# Remodelling an antibody interface against an archaeal 4Fe-4S protein

The starting design is an antibody Fv that sits across the strands and loops of its target, a 4Fe-4S dicluster domain-containing protein from a Thorarchaeota archaeon.

Target: MPKKAKRIIVDTKLCKGCHICISVCPYGVLRKDDEVDNRGFFLPIVYDLEACKVCRLCEMECPDFAICVVE

Starting Fv: VH: QVQLQQSGAELVKPGASVKISCKASGYTFTYPYVNWVKQRPGKGLEWIGQINLDNGKTNYNGKFKGKATLTADKSSSTAYMQFSSLTSEDSAVYFCARPKSANTDGLLYWGQGTTLTVSS VL: DIQMTQTTSSLSASLGDRVSISCRASQDVEGALNWYQQKPDGTVKLLIHYADYLKSGVPSRFSGSGFGTDYSLTITNLEQEDIATYFCQQDDSLPLTFGAGTKLEIK

Predicted complex (target, then binder):
Amino acid sequence: MPKKAKRIIVDTKLCKGCHICISVCPYGVLRKDDEVDNRGFFLPIVYDLEACKVCRLCEMECPDFAICVVE
Amino acid sequence: QVQLQQSGAELVKPGASVKISCKASGYTFTYPYVNWVKQRPGKGLEWIGQINLDNGKTNYNGKFKGKATLTADKSSSTAYMQFSSLTSEDSAVYFCARPKSANTDGLLYWGQGTTLTVSS
Amino acid sequence: DIQMTQTTSSLSASLGDRVSISCRASQDVEGALNWYQQKPDGTVKLLIHYADYLKSGVPSRFSGSGFGTDYSLTITNLEQEDIATYFCQQDDSLPLTFGAGTKLEIK
Repeated sequence: MPKKAKRIIVDTKLCKGCHICISVCPYGVLRKDDEVDNRGFFLPIVYDLEACKVCRLCEMECPDFAICVVE
Repeated sequence: QVQLQQSGAELVKPGASVKISCKASGYTFTYPYVNWVKQRPGKGLEWIGQINLDNGKTNYNGKFKGKATLTADKSSSTAYMQFSSLTSEDSAVYFCARPKSANTDGLLYWGQGTTLTVSS
Repeated sequence: DIQMTQTTSSLSASLGDRVSISCRASQDVEGALNWYQQKPDGTVKLLIHYADYLKSGVPSRFSGSGFGTDYSLTITNLEQEDIATYFCQQDDSLPLTFGAGTKLEIK
């Protein structure tokens, strides 16, 4: 049975905008922000939470441990 | 830097309809939802609902179903909220507001508010 | 629907003071709790999202804390510009809901 994400949390204190999470997501859940943050990074945003299949690739591949999927 | 521009104040009679607009300008929003919030004096803030500008999907607060109708024009990046059968309880300031992303990011961008006065 | 309770409707303090504003949710919101400032002219500004994440451009004298159902906003070293009404808001589930607000005055 398909899993459903309740939320995806990006820790803006830890994330440095590498965008690996965007590239590994096969379902188009994440997009690059259209503005930089106060540190100059384009952070990932959760564009389409309903498309998430809870594969957790974004969590596993994040080098800064800045993203998690909550069921 | 100007991000959300709302249509001007409205003075209308009970039973009328009104349509309030909210237009993004000077900024391209990646996350497509526009939220609407009602504020009456002394009543705080009430969430009315949200609309996705990309696909027209809506979510309504059940309290406002049948009172408010949310629509959008993607080509102009404009959201609309239409009320029908107005009463004095609909007199309020109405805000549009947008988050950066799906849930937990808060409503980062706010319009200036539109004052609606329903008076006989 | 999740009810948000701010038991203090108004608060009076002196410049330089430290104040805390409480917010209680009717059920666990798992940190999905935001704080807004509304100035007397009616403009609304997001201060804090997800309980304790300070938004860019907000002075560091503002901080958020809490978990579960109990949250607070703390303002240190109060300044004249902090005269406003402060709202908490949950975004754990729809419909989004707000506290009734706490009006801060500087005496």

Residues marked HC (heavy chain) or LC (light chain) belong to the antibody, unmarked residues belong to the target, and each chain is numbered sequentially. All structures and binding outcomes here are computed, and none has been tested experimentally.

The HC loops cover Ile45, Val46 and Tyr47, while HC Lys100 pairs with Asp33 and Glu35. LC Glu30 and LC Asp92 form salt bridges with Lys6 and Arg7. Each variant is built on the current lead, initially this design.

## 1. HC S101G, HC N103W, LC D92R

HC Ser101 rests on Ile45 and Val46, HC Asn103 has no steady contact, and LC Asp92 pairs with Lys6 and Arg7. The predicted outcome is a large loss of affinity. No reliable pose emerges; arginine facing two basic residues is one plausible cause.

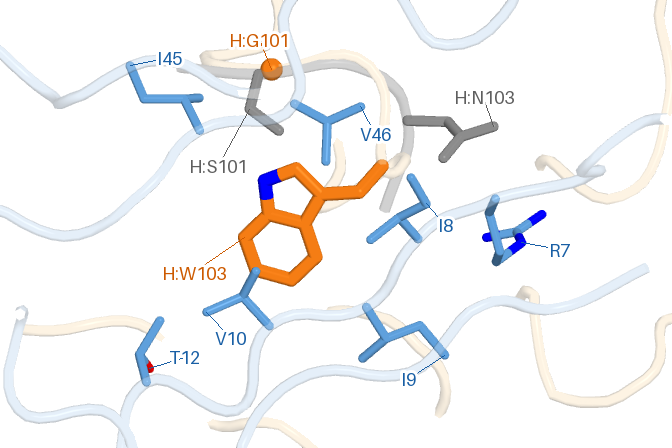
HC N103W and HC S101G near Arg7, Ile45 and Val46, with old side chains gray, new ones orange and target residues blue. In every panel, a dashed line is a polar contact in that particular model; the description keeps to bonds found in a majority of the models.

## 2. HC Y27H

HC Tyr27 lies against Glu35. With this swap, binding is expected to increase, and the variant becomes the lead. Histidine keeps that contact and hydrogen-bonds to Asp34, suggesting that a smaller polar ring suits this acidic loop.

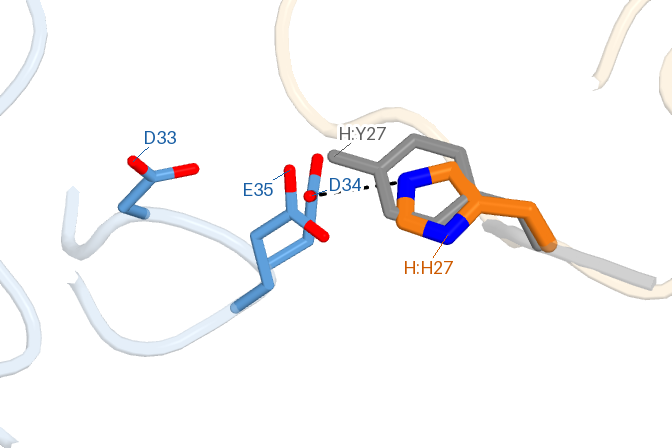
HC Y27H beside Asp33, Asp34 and Glu35.

## 3. HC Y31P

HC Tyr31 packs against Val46 and Tyr47. In this variant, predicted recognition is poorer. Proline touches only Tyr47 and may distort the loop, since HC Thr30 loses its hydrogen bonds to Asp34.

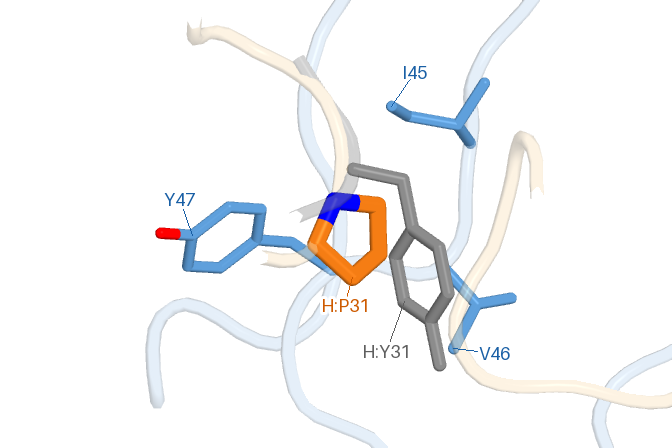
HC Y31P beside Ile45, Val46 and Tyr47.

## 4. HC F29S, LC L96P

HC Phe29 grazes Asp34, and LC Leu96 has no steady contact. Against the current lead, the pair is modelled as weaker. Neither position gains a contact, but HC His27 and HC Thr30 each lose a hydrogen bond to Asp34, perhaps through altered loop support.

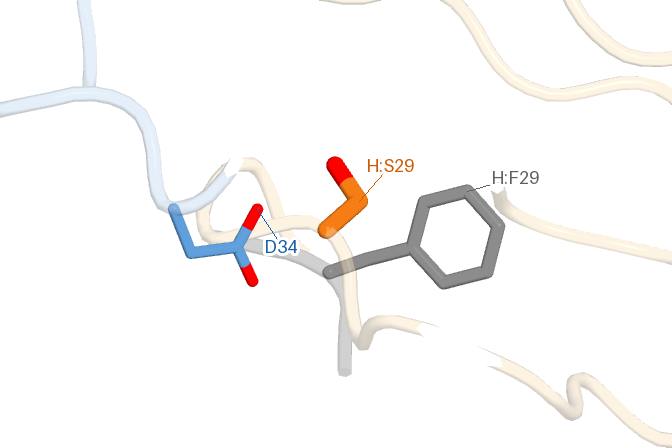
HC F29S near Asp34.

## 5. HC T28H, HC T30E, HC D54L

HC Thr28 brushes Asp34, HC Thr30 hydrogen-bonds to it, and HC Asp54 hydrogen-bonds to Tyr47. The prediction is a large loss of affinity. HC Glu30 pairs with the target's Arg31, but those hydrogen bonds disappear, along with the salt bridge from HC Lys57 to Glu50. The losses probably outweigh the new pairing.

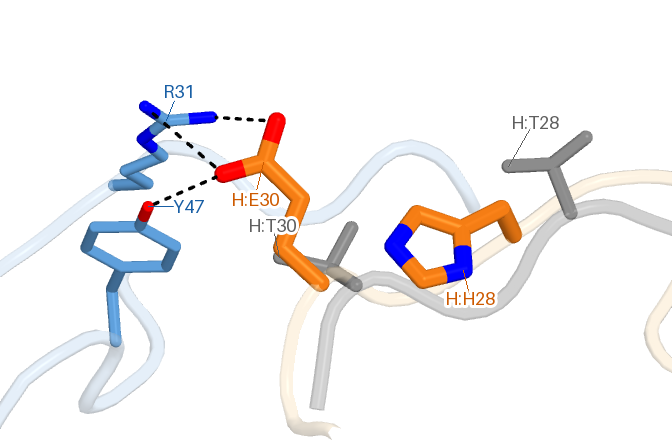
HC T30E and HC T28H with the target's Arg31 and Tyr47, the old binder laid onto the new pose.

## 6. HC Y31R, HC T104P, LC K55Q

HC Tyr31 lies on Val46 and Tyr47, HC Thr104 skims Arg7, and LC Lys55 has no steady partner. Binding is expected to increase, and all three swaps are carried forward. In a shifted pose, HC Arg31 forms a salt bridge with Asp48, while HC Pro104 and LC Asp91 gain backbone hydrogen bonds with Arg7. Together these may outweigh the hydrogen bonds that HC Thr30 gives up.

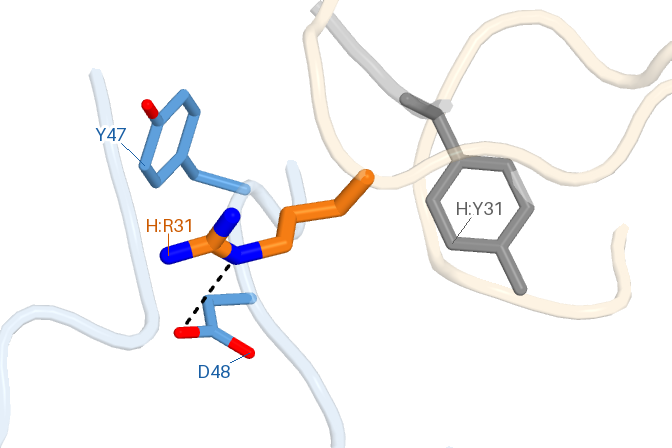
HC Y31R with Tyr47 and Asp48, the old binder laid onto the new pose.

## 7. HC H27Y, HC K100L, HC N103I

HC His27 hydrogen-bonds to Asp34, HC Lys100 pairs with Asp33 and Glu35, and HC Asn103 now hydrogen-bonds to the Ile8 backbone. Predicted recognition is far poorer. The pose shifts and all these polar links vanish, probably in part because leucine and isoleucine side chains cannot form them.

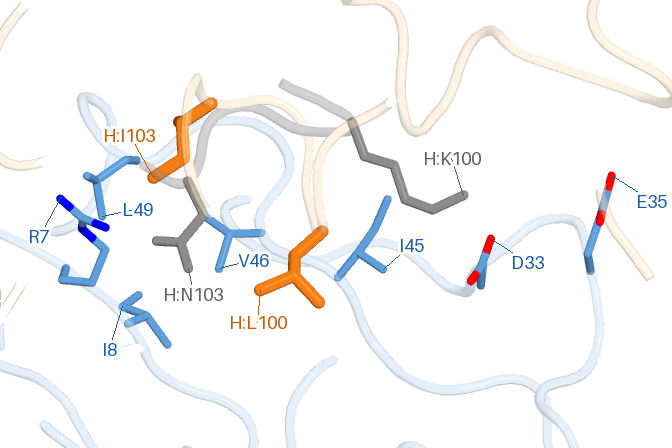
HC N103I and HC K100L with Arg7, Ile8, Asp33 and Glu35.

## 8. HC N103Q, LC E30D, LC D52S

HC Asn103 touches Arg7, Ile8 and Val46, LC Glu30 now only grazes Lys6, and LC Asp52 has no steady contact. This combination is modelled as stronger and takes the lead. The longer glutamine keeps the Ile8 hydrogen bond and reaches Leu49, while LC Asp30 pairs with Lys6. Their separate contributions are unresolved.

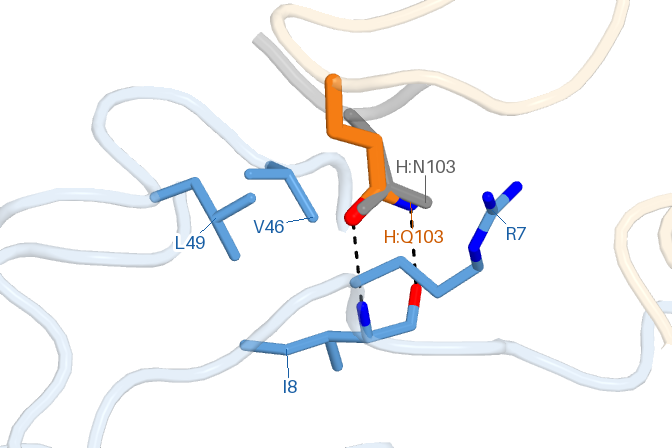
HC N103Q among Arg7, Ile8, Val46 and Leu49.

## 9. HC S101N, LC Y50W

HC Ser101 touches Val46, and LC Tyr50 covers Arg7, Ile9 and Val70. The predicted outcome is a gain of affinity, and both swaps stay. Asparagine adds a hydrogen bond to the Val46 backbone, while tryptophan meets the same partners with a broader ring. Either could account for the gain.

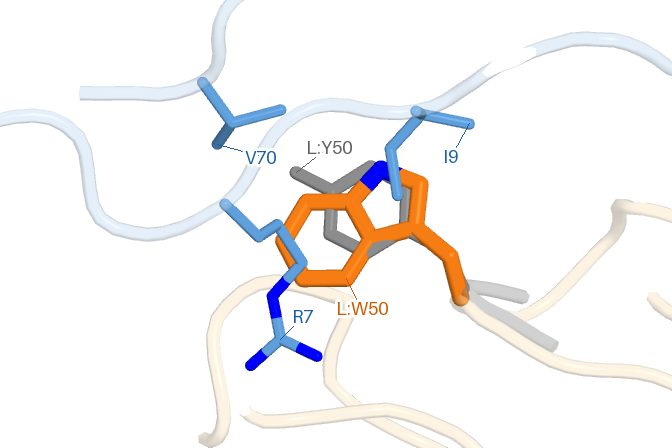
LC Y50W against Arg7, Ile9 and Val70.

## 10. HC T28N, HC P104G, LC D91G

HC Thr28 has no steady contact, whereas HC Pro104 and LC Asp91 both hold Arg7. Binding is expected to fall sharply. The pose becomes uncertain, possibly because the glycines loosen two loops and remove the charge pairing with Arg7.

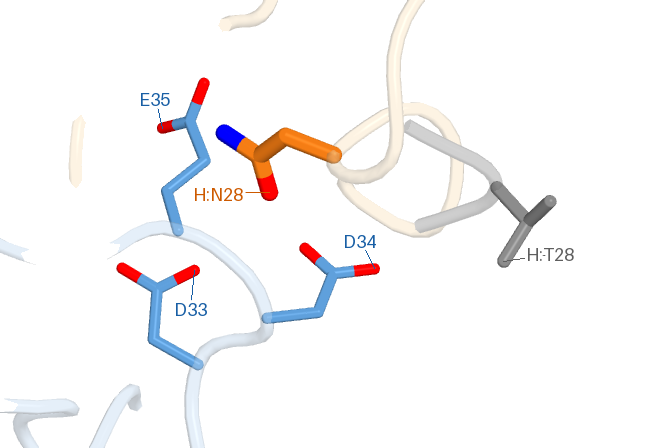
HC T28N near Asp33, Asp34 and Glu35, the variant laid onto the earlier design's pose.

## 11. HC N101Y

HC Asn101 hydrogen-bonds to the Val46 backbone. In this variant, predicted recognition is much poorer. Tyrosine contacts Asp33 and Ile45 instead, and HC Arg31 loses its hydrogen bond to Tyr47. The ring seems too bulky for a site that accepts serine or asparagine.

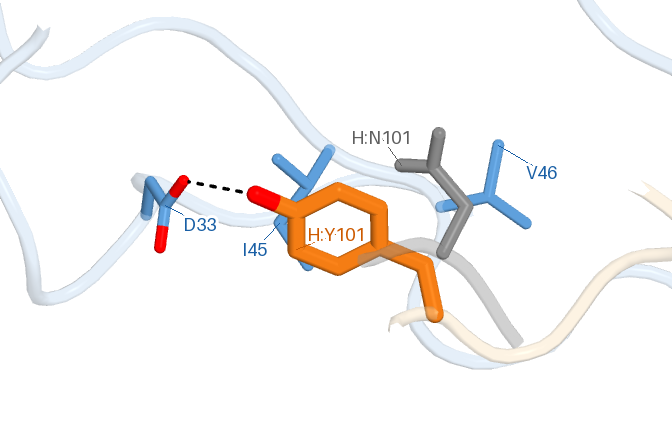
HC N101Y with Asp33, Ile45 and Val46.

## 12. LC D30N

LC Asp30 forms a salt bridge with Lys6. The swap is modelled as roughly equivalent, and the lead is unchanged. Asparagine makes no steady contact, so that salt bridge appears to contribute little.

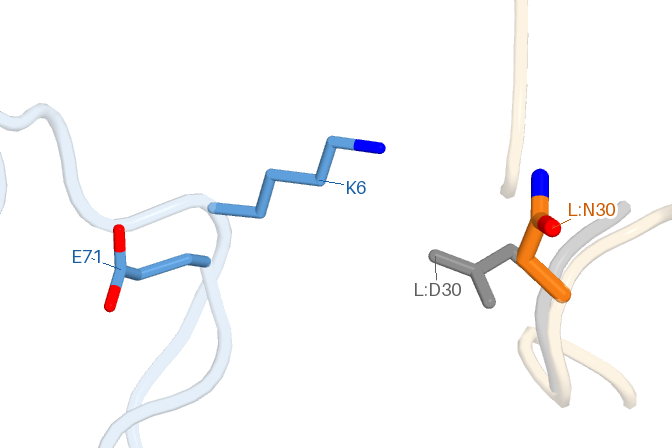
LC D30N near Lys6 and Glu71.

## 13. LC D91Y, LC D92E

LC Asp91 has a salt bridge and a backbone hydrogen bond with Arg7, while LC Asp92 now only brushes Lys6 and Arg7. A large loss of affinity is predicted. No dependable pose remains. Removing the LC Asp91 charge is the likelier cause, as in variant 10, though neither variant isolates it.

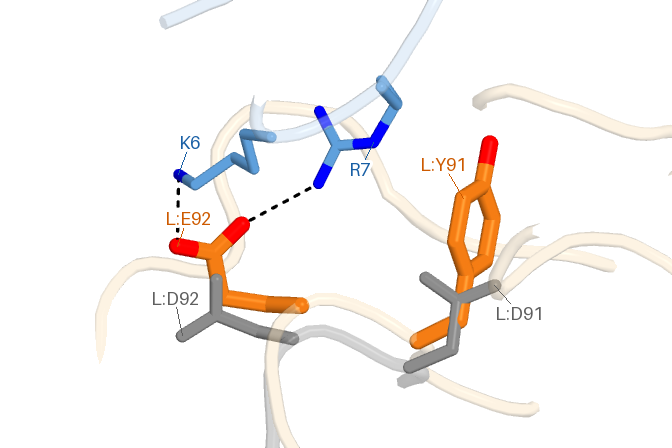
LC D92E and LC D91Y near Lys6 and Arg7.

## 14. HC H27Y, HC R31F, LC Y53F

HC His27 touches Asp34, HC Arg31 holds Tyr47 and Asp48, and LC Tyr53 lies on Ile9 and Asp11. Binding is expected to decrease. LC Phe53 keeps both partners, but HC Tyr27 only grazes Asp34 and HC Phe31 finds no steady contact, so the HC swaps are the likelier cause.

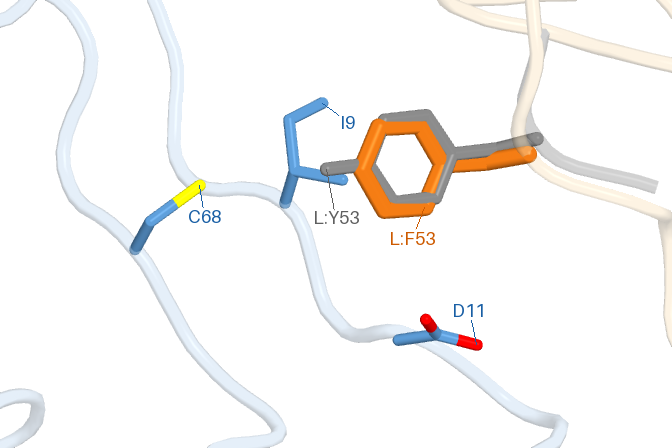
LC Y53F with Ile9, Asp11 and Cys68.

## 15. HC D105S, LC Y53L

HC Asp105 skims Arg7, and LC Tyr53 packs against Ile9 and Asp11. Predicted recognition is far poorer. Leucine misses Ile9, HC Ser105 has no steady contact, and HC Arg31 loses Asp48. A ring may matter at LC 53, but the local changes do not readily explain so large a drop.

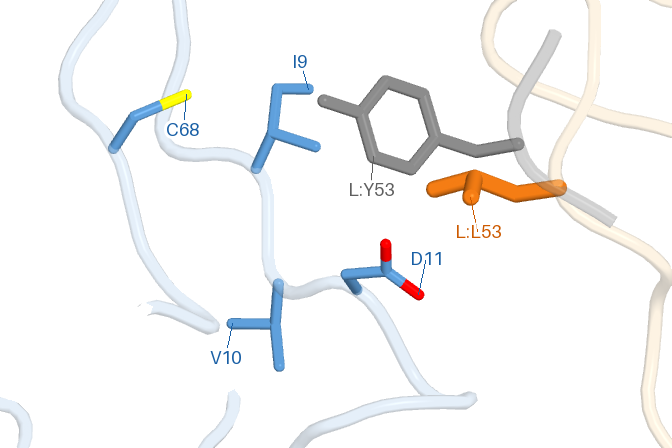
LC Y53L with Ile9, Asp11 and Cys68.

## 16. HC R31Y

HC Arg31 pairs with Asp48 and hydrogen-bonds to the Tyr47 backbone. Against the current lead, this reversion is modelled as weaker. Tyrosine makes no steady contact. As a lone swap, it shows that arginine matters in this pose, probably through its charge and reach.

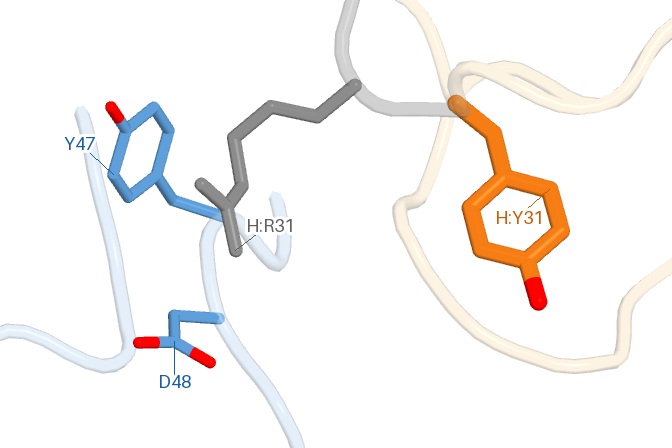
HC R31Y beside Tyr47 and Asp48.

## 17. HC F29L, HC Q103V, LC W50Y

HC Phe29 now rests on Ile45 and Tyr47, HC Gln103 hydrogen-bonds to Ile8, and LC Trp50 covers Arg7, Ile9 and Val70. The predicted outcome is a large loss of affinity. LC Tyr50 keeps those partners, but HC Val103 merely brushes Leu49, and both HC Leu29 and HC Arg31 lose Tyr47. The HC losses probably dominate.

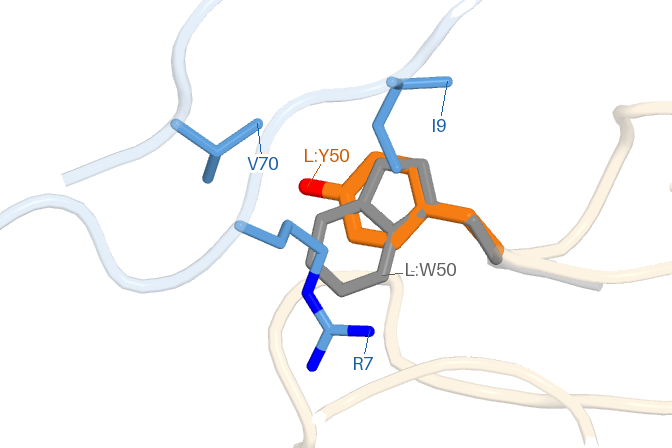
LC W50Y against Arg7, Ile9 and Val70.

## What the target asks of a binder

The best design is variant 9, which has a confidently modelled interface and is predicted to bind far better than the start. It carries HC Y27H, Y31R, S101N, N103Q and T104P, with LC E30D, Y50W, D52S and K55Q.

Final Fv: VH: QVQLQQSGAELVKPGASVKISCKASGHTFTRPYVNWVKQRPGKGLEWIGQINLDNGKTNYNGKFKGKATLTADKSSSTAYMQFSSLTSEDSAVYFCARPKNAQPDGLLYWGQGTTLTVSS VL: DIQMTQTTSSLSASLGDRVSISCRASQDVDGALNWYQQKPDGTVKLLIHWASYLQSGVPSRFSGSGFGTDYSLTITNLEQEDIATYFCQQDDSLPLTFGAGTKLEIK

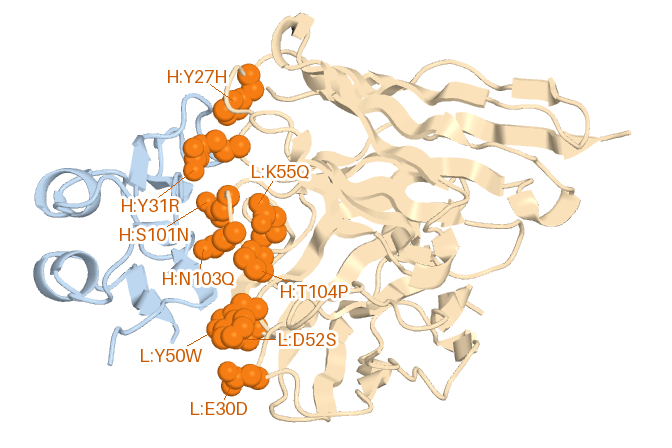
The final complex, with the target pale blue, the binder pale orange and side chains that differ from the start as orange spheres.

The predictions favor matched charges: HC Arg31 for Asp48, HC Lys100 for Asp33 and Glu35, and LC Asp91 for Arg7. The Lys6 salt bridge appears dispensable. They also favor hydrogen bonds to the target's strand backbone, from the amides of HC Asn101 and HC Gln103 to Val46 and Ile8, with HC Pro104 holding Arg7 through its own backbone. Histidine suits HC 27 beside Asp34, and aromatic rings suit HC 29 over Ile45 and Tyr47, and LC 50 and 53 over Ile9.

Single swaps argue against tyrosine at HC 101 and against proline or tyrosine at HC 31. Combined swaps suggest, less firmly, avoiding hydrophobic residues at HC 100 and 103, glycine in the contacting loops, and loss of negative charge facing Arg7.